Side-chain replacements in a minibinder against RlmH

The target is ribosomal RNA large subunit methyltransferase H (RlmH) from a Deltaproteobacteria bacterium.

Target sequence: MKIILLFVGKTKEKFILNGIDYYLGKLKHYVKTETRIIKPEPIKESSNSALIISQESEKIFKTVKNDGPLILLDREGKQFSSEEFSKLVHKYQKEGNRNIFFAIGGPLGVSEQLKKQAHLVISLSRLTFTHEMARLILLEQLYRAFTILRGEKYHK

Starting binder sequence: DDKLDETFEDIIEVFVELLMLAQKNDNNGFSKDFKDLIKALGKKNKKSLKKTLKTIKKMIKPSKGDKEESKKYKKLLKAVKKFMKLAQ

Co-folded model of the target and the binder:
């Protein structure tokens, strides 16, 4: 099983990037990971936000191409405890999925169509995180999930 | 350097704990101080880390109504101070 992280645009905040790299380093003990950067749509003064959201969401969908379950992070998605999230990850492992996609949209979010096409829409919080903060939290929660599955003390 | 890296990793872990905890107390996103903290932590030089200490101290005051949040900010302050001493 490989976990594929789909991020719209590069991580710019250096501390967040350092945190992402830290947890990716911890994760590689448990699972293969790959980060794929989806090219963001340019935001121009004349740009329609809905069009940008639709185009970025379409790129996410095309990247997945039925190659595995798509788990989409969105504020309005289903909330999970760390234990519930570990069981979710374990379920996809046991089903023999070659790839599991976790996607985070750009600053404007994702389309309703993409949410309907996703296997699951989850929320790390009802509060709005920046898309870059959501990346850091996702990776920490994935690491925590694997520590739970192995009965390790990181989860307190 | 192993000690320096470990200290910085502690900062990362405490910060993520704060990030998860802070979501309970902020319904409209994160304050300017929180954003400033992220930028200051990313630079890893004495000047930026002194700003980091200042910013953490500003955030401790509003957290006094929540003992757990206040405790986490104090823990972050200690981790940053330790990192600064090792980075000299």
């Amino acid at each position: 099983m490989k976990i594929i992280l789909l991020f719209v645009g590069k991580t710019k905040e250096k501390f967040i990037l350092n945190g992402i790299d830290y947890y990716l380093g911890k994760l590689k003990h448990y699972v293969k990971t790959e980060t794929r950067i989806i090219k963001p749509e340019p935001i121009k003064e004349s740009s329609n936000s809905a069009l940008i959201i639709s185009q970025e969401s379409e790129k996410i969908f095309k990247t997945v191409k039925n190659d595995g379950p798509l788990i989409l992070l969105d504020r309005e998605g289903k909330q999970f405890s760390s234990e519930e999230f570990s069981k979710l990850v374990h379920k996809y492992q046991k089903e023999g999925n070659r790839n599991i996609f976790f996607a985070i949209g750009g600053p404007l979010g994702v389309s309703e169509q993409l949410k309907k096409q996703a296997h699951l829409v989850i929320s790390l919080s009802r509060l709005t995180f920046t898309h870059e903060m959501a990346r850091l939290i996702l990776l920490e929660q994935l690491y925590r999930a694997f520590t739970i599955l192995r009965g390790e003390k990181y989860h307190k | 350097d192993d000690k320096l890296d470990e200290t910085f990793e502690d900062i990362i872990e405490v910060f993520v704990e704060l990030l998860m905890l802070a979501q309970k107390n902020d319904n409209n996103g994160f304050s300017k101080d929180f954003k400033d903290l992220i930028k200051a932590l990313g630079k890893k030089n004495k000047k930026s880390l002194k700003k980091t200490l200042k910013t953490i101290k500003k955030m401790i005051k509003p957290s006094k109504g929540d003992k757990e949040e206040s405790k986490k900010y104090k823990k972050l302050l200690k981790a940053v101070k330790k990192f600064m001493k090792l980075a000299q």

All structures and binding outcomes described here are computed, not measured.

1. The Q23A mutant is predicted to bind the target better than the starting design. In the binder's first helix, Gln23 lies against target Ser125, Leu127 and Phe129; alanine gives up the serine and keeps the two hydrophobic partners. Elsewhere, binder Ile12 gains target Asn18, while binder Phe30 loses target Phe129 and Met133. A small nonpolar side chain probably suits this spot better than a long polar one. This mutant becomes the working design.

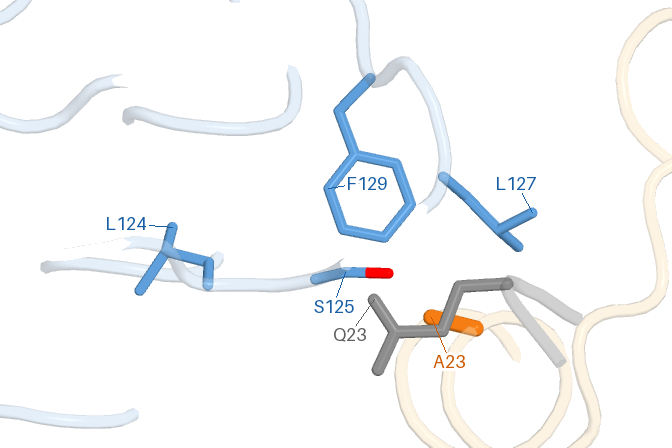
Q23A beside target Leu124, Ser125, Leu127 and Phe129, with the old side chain gray, the new one orange and target residues blue, as in all close-ups. Dashes in these pictures mark polar contacts in a single prediction; the discussion ignores those that don't recur across predictions.

2. Relative to the working design, G42Y makes the predicted interaction much weaker. Gly42, in the binder's second helix, only grazes target Lys14 and Phe15, and with tyrosine there the binder cannot be placed reliably. Glycine has no side chain, so its light contact may mean that there is little room for a ring. Gly42 stays.

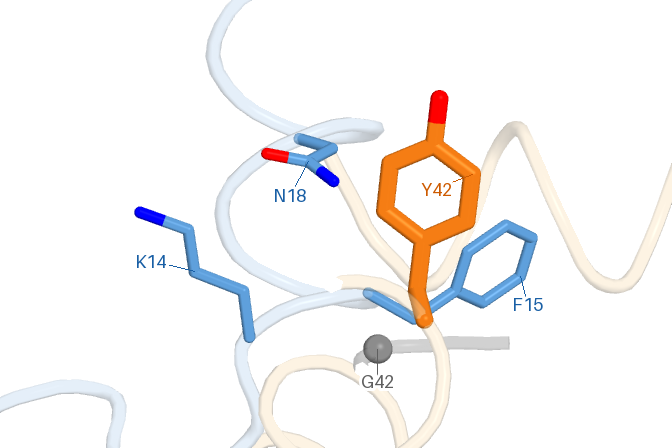
G42Y, laid onto the earlier design's pose, with target Lys14, Phe15 and Asn18.

3. The mutant with I11F and L41R is expected to bind far less strongly than the working design. Binder Ile11 and Leu41 meet target Phe15 from different helices, and the mutant has no dependable binding position. Added bulk at 11 or a charge at 41 could spoil the hydrophobic enclosure of that ring, but the pair cannot tell us which. Neither is kept.

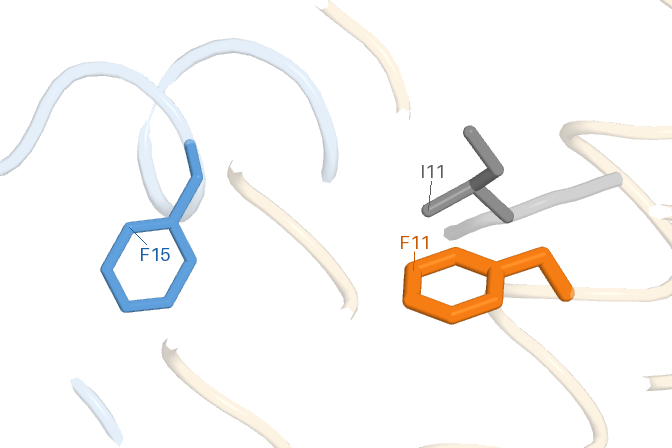
I11F next to target Phe15.

4. Carrying M20L and G42F, the design is predicted to be a much weaker binder. Binder Met20 rests on target Ile137, and Gly42 skims target Lys14 and Phe15; the mutant's arrangement on the target is uncertain. The resemblance to G42Y makes the ring at 42 the likelier cause, although it is not tested alone. The working design stands.

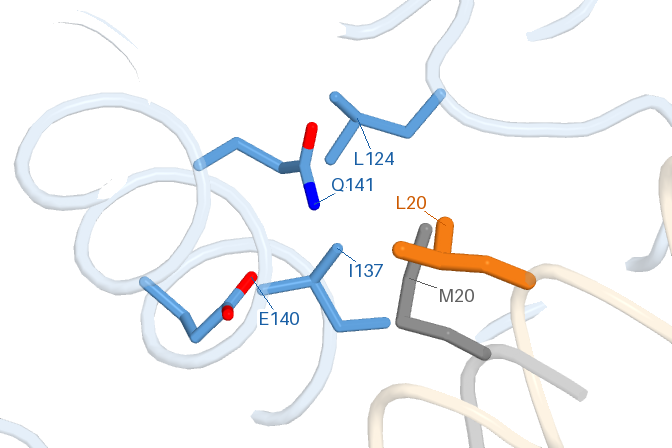
M20L among target Leu124, Ile137, Glu140 and Gln141.

5. For A22S, the prediction is weakened binding. Both alanine and serine at this first-helix position just brush target Leu127. The changes lie farther away: binder Ile38 loses target Phe15 and Met133, while binder Phe30 regains target Phe129. Serine is more polar and less favorable in a helix, so it may shift how the binder's helices sit. Ala22 is retained.

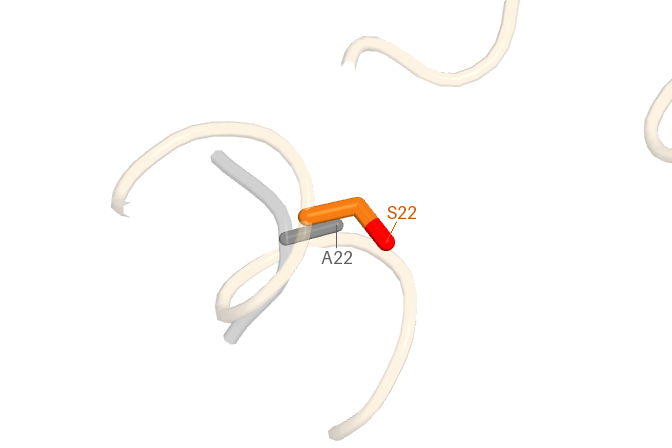
A22S, with no target residue close enough to be drawn.

6. Together, E9D and L41D greatly destabilize the modelled complex. Binder Glu9 lies along target Tyr22 and Leu41 against target Phe15, but no trustworthy placement emerges for the mutant. Aspartate shortens the reach at 9 and puts a charge beside an aromatic ring at 41. Either could be costly, and both are dropped.

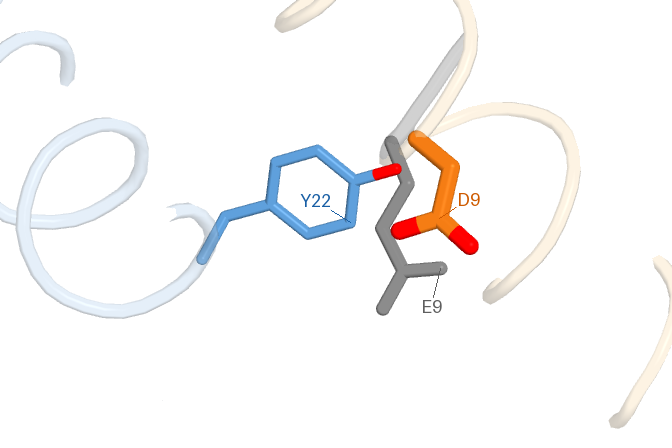
E9D, laid onto the earlier design's pose, with target Tyr22.

7. The mutant combining L19N and D26N is predicted to bind much worse. Binder Leu19 nestles among target Phe129, Met133 and Ile137, whereas Asp26, in the binder's loop, has only glancing contact with target Leu127. The mutant's binding position is unresolved. A polar amide in Leu19's greasy surroundings is a plausible cause, though the two replacements are not separated. Neither goes forward.

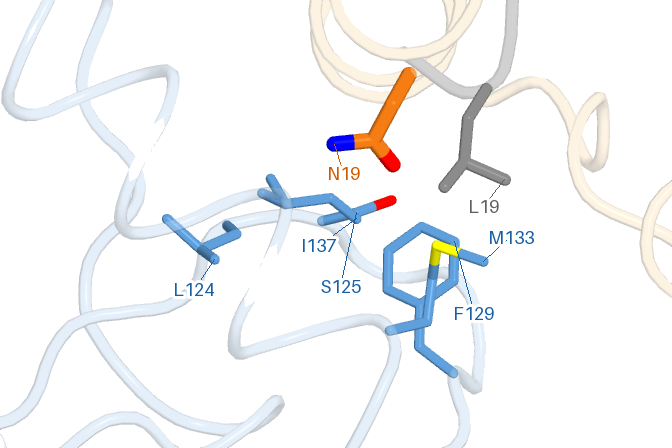
L19N with target Leu124, Ser125, Phe129, Met133 and Ile137.

8. Compared with the working design, K35R with K39Q makes the computed interaction far weaker. In the binder's second helix, Lys35 lightly touches target Thr130 and Met133, and arginine keeps only the latter. Lys39 and its glutamine replacement both graze target Glu13. Losing a positive charge near that glutamate might matter, but such small contact changes do not explain so large a drop. Both lysines stay.

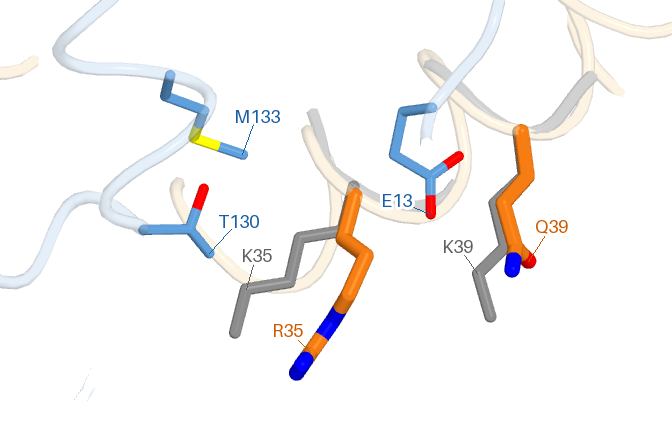
K35R and K39Q with target Glu13, Thr130 and Met133.

9. With F15Y and A23L, binding is expected to be far less strong than in the working design. Tyrosine at binder position 15 keeps the phenylalanine's partners, target Phe15 and Leu136, but brings a hydroxyl into a nonpolar setting. Leucine at 23 keeps target Phe129 and trades Leu127 for Ile137. A poorly accommodated hydroxyl or crowding at 23 could be responsible; the contacts do not settle it. The pair is discarded.

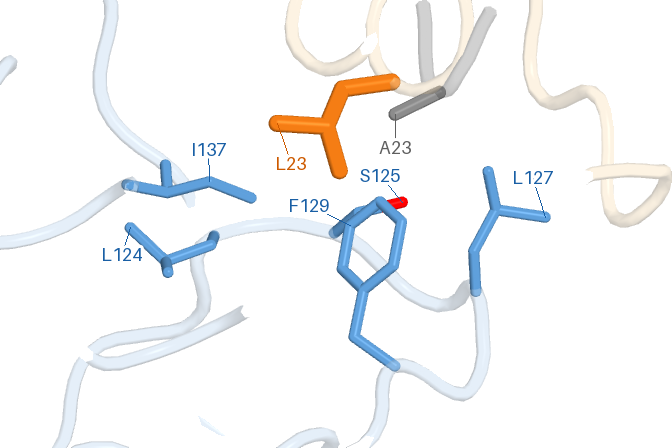
A23L with target Leu124, Ser125, Leu127, Phe129 and Ile137.

10. Carrying F34E and I38F, the design is again modelled as a far weaker binder. In the working design, binder Phe34 is at the fringe of target Met133, and Ile38 contacts target Glu13, Phe15, Ile16 and Met133. The mutant cannot be positioned with any certainty. Glutamate may disturb hydrophobic packing around 34, and phenylalanine may be too large at 38. Neither is adopted.

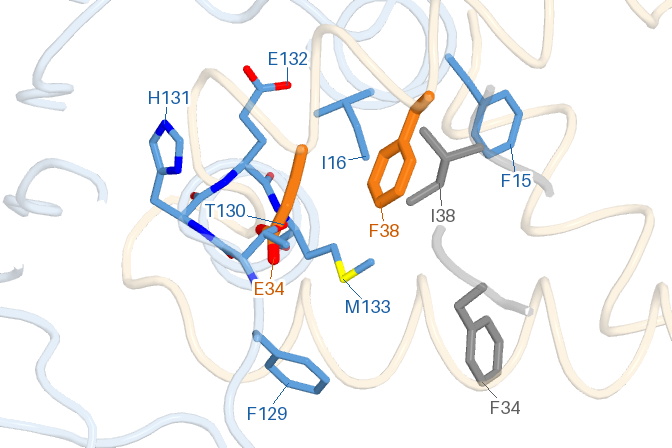
I38F and F34E, laid onto the earlier design's pose, with target Phe15, Ile16 and the stretch from Phe129 to Met133.

11. For S31M with I38A, the prediction is improved binding. Binder Ser31 has no lasting contact with the target, but methionine reaches target Phe129. Alanine at 38 keeps only target Phe15 of the isoleucine's partners, and binder Lys35 now settles against target Thr130. The new hydrophobic contact may help, as may reduced bulk at 38 letting the second helix sit differently, so the credit belongs to the pair. Both join Q23A in the working design.

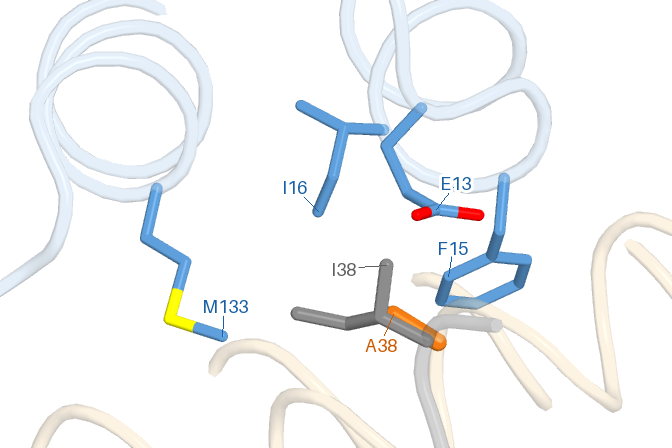
I38A with target Glu13, Phe15, Ile16 and Met133.

12. D2K and G29A leave the stability of the modelled complex about unchanged. Neither binder position, one in each helix, engages the target consistently before or after replacement, which probably explains why even a charge reversal makes little difference. Binder Ala23 loses target Leu127 without evident cost. The working design remains as it is.

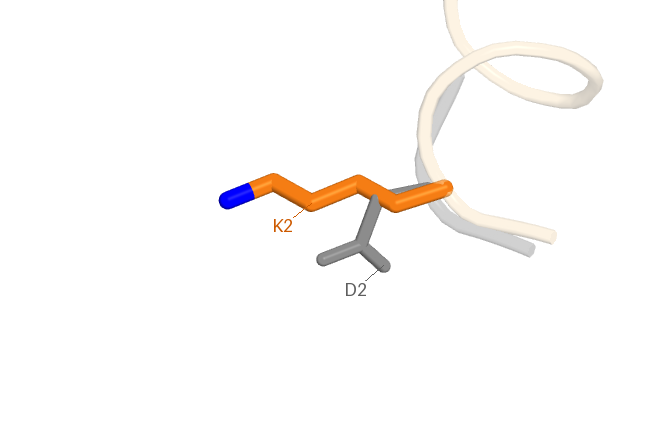
D2K, with no target residue near enough to be shown.

13. The mutant with M20L and A22L is predicted to bind about as well as the working design. Leucine at binder position 20 exchanges methionine's firm contact with target Ile137 for faint ones with Ile137, Glu140, Gln141 and Arg144. Position 22 still just brushes target Leu127, which binder Ala23 loses. Tolerance of M20L here adds to the suspicion that G42F harmed mutant 4, although the background differs. Neither leucine is carried forward.

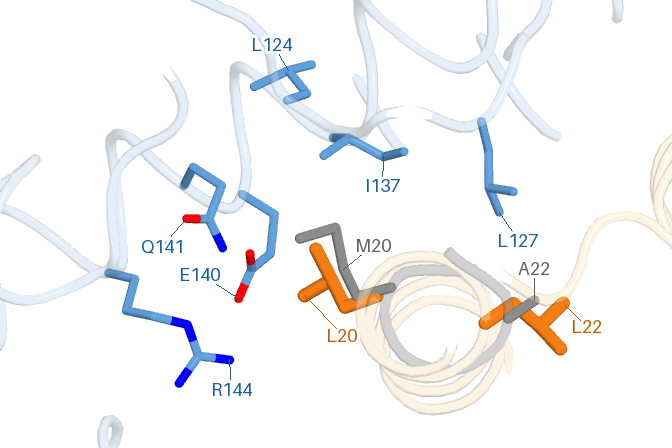
M20L and A22L with target Leu124, Leu127, Ile137, Glu140, Gln141 and Arg144.

14. Relative to the working design, I11L weakens the predicted interaction. Binder Ile11 sits snugly against target Phe15, whereas leucine hardly reaches it, and binder Ala38 also loses that ring. The two isomers are similarly hydrophobic but branch at different carbons, which suggests that shape matters here. Ile11 stays.

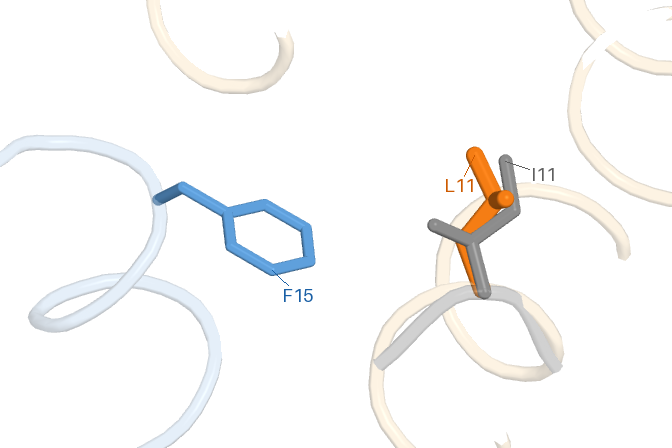
I11L beside target Phe15.

15. The D26Q mutant is expected to bind about as strongly as the working design. Aspartate and glutamine in the binder's loop both make only marginal contact with target Leu127. The negative charge thus seems dispensable, which points more toward L19N as the trouble in mutant 7. With no clear gain, Asp26 is kept.

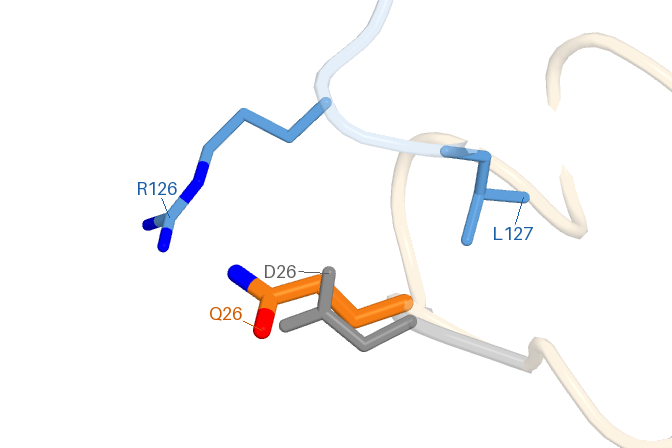
D26Q near target Arg126 and Leu127.

16. Carrying F15I and A22W, the design is predicted to be a much weaker binder. Isoleucine at binder position 15 keeps target Phe15 but loses Leu136, while tryptophan at 22, for all its size, still only skims target Leu127. Binder Val16, Asp26 and Met31 gain target Tyr23, Leu127 and Met133, respectively. Meanwhile binder Ala23 loses target Leu127, and Lys35 loses target Thr130 and Met133. Either the lost ring or the added bulk could drive this rearrangement, and neither replacement is kept.

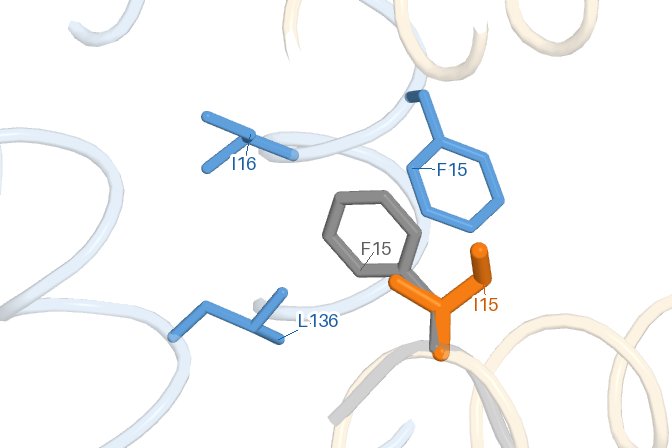
F15I with target Phe15, Ile16 and Leu136.

The best design overall is mutant 11, which carries Q23A, S31M and I38A. It is predicted to bind far better than the starting design, and its interface is modelled with confidence.

Final binder sequence: DDKLDETFEDIIEVFVELLMLAAKNDNNGFMKDFKDLAKALGKKNKKSLKKTLKTIKKMIKPSKGDKEESKKYKKLLKAVKKFMKLAQ

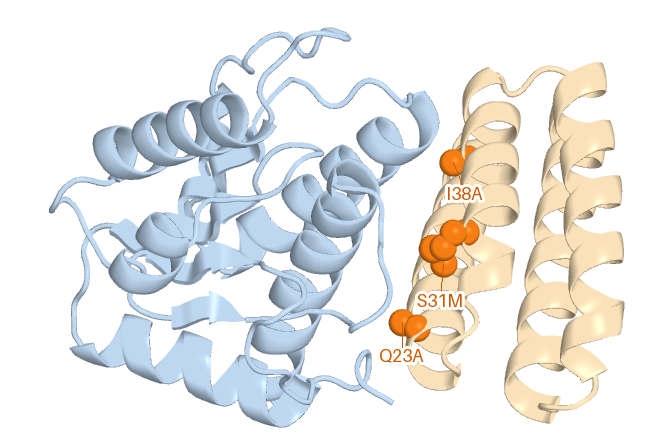
The whole final complex, with the target pale blue, the binder pale orange and the side chains that differ from the start as orange spheres.

The predictions favor a binder that covers two neighboring, largely hydrophobic patches. In the first, target Phe15 is surrounded by binder Phe8, Ile11, Ile12, Phe15, Ala38 and Leu41. Isoleucine is preferred to leucine at 11, and the results with paired replacements argue for keeping phenylalanine at 15 and an uncharged, nonpolar residue at 41. Alongside, binder Glu9, Ile12 and Glu13 lie against target Tyr22, with Glu13 supplying a hydrogen bond, though that residue is never varied.

The second patch comprises target Leu127, Phe129, Met133, Leu136 and Ile137. It is met by nonpolar binder side chains, chiefly Phe15, Val16, Leu19, Met20, Ala23 and Met31, with Asn28 and Lys35 also contributing. Here the predictions favor a small alanine at 23, and methionine at 31 when paired with alanine at 38. Binder positions 2, 26 and 29 tolerate some change without predicted benefit, as does the leucine pair at 20 and 22.

The predictions disfavor an aromatic ring in place of binder Gly42 and serine at 22. Less certainly, because the replacements come in pairs, they disfavor polar or charged residues at 19, 34 and 41, extra bulk at 11, 23 and 38, and altering Lys35 and Lys39 together. Overall, they favor side chains sized to fit each hydrophobic site, even where that means a smaller residue with fewer contacts.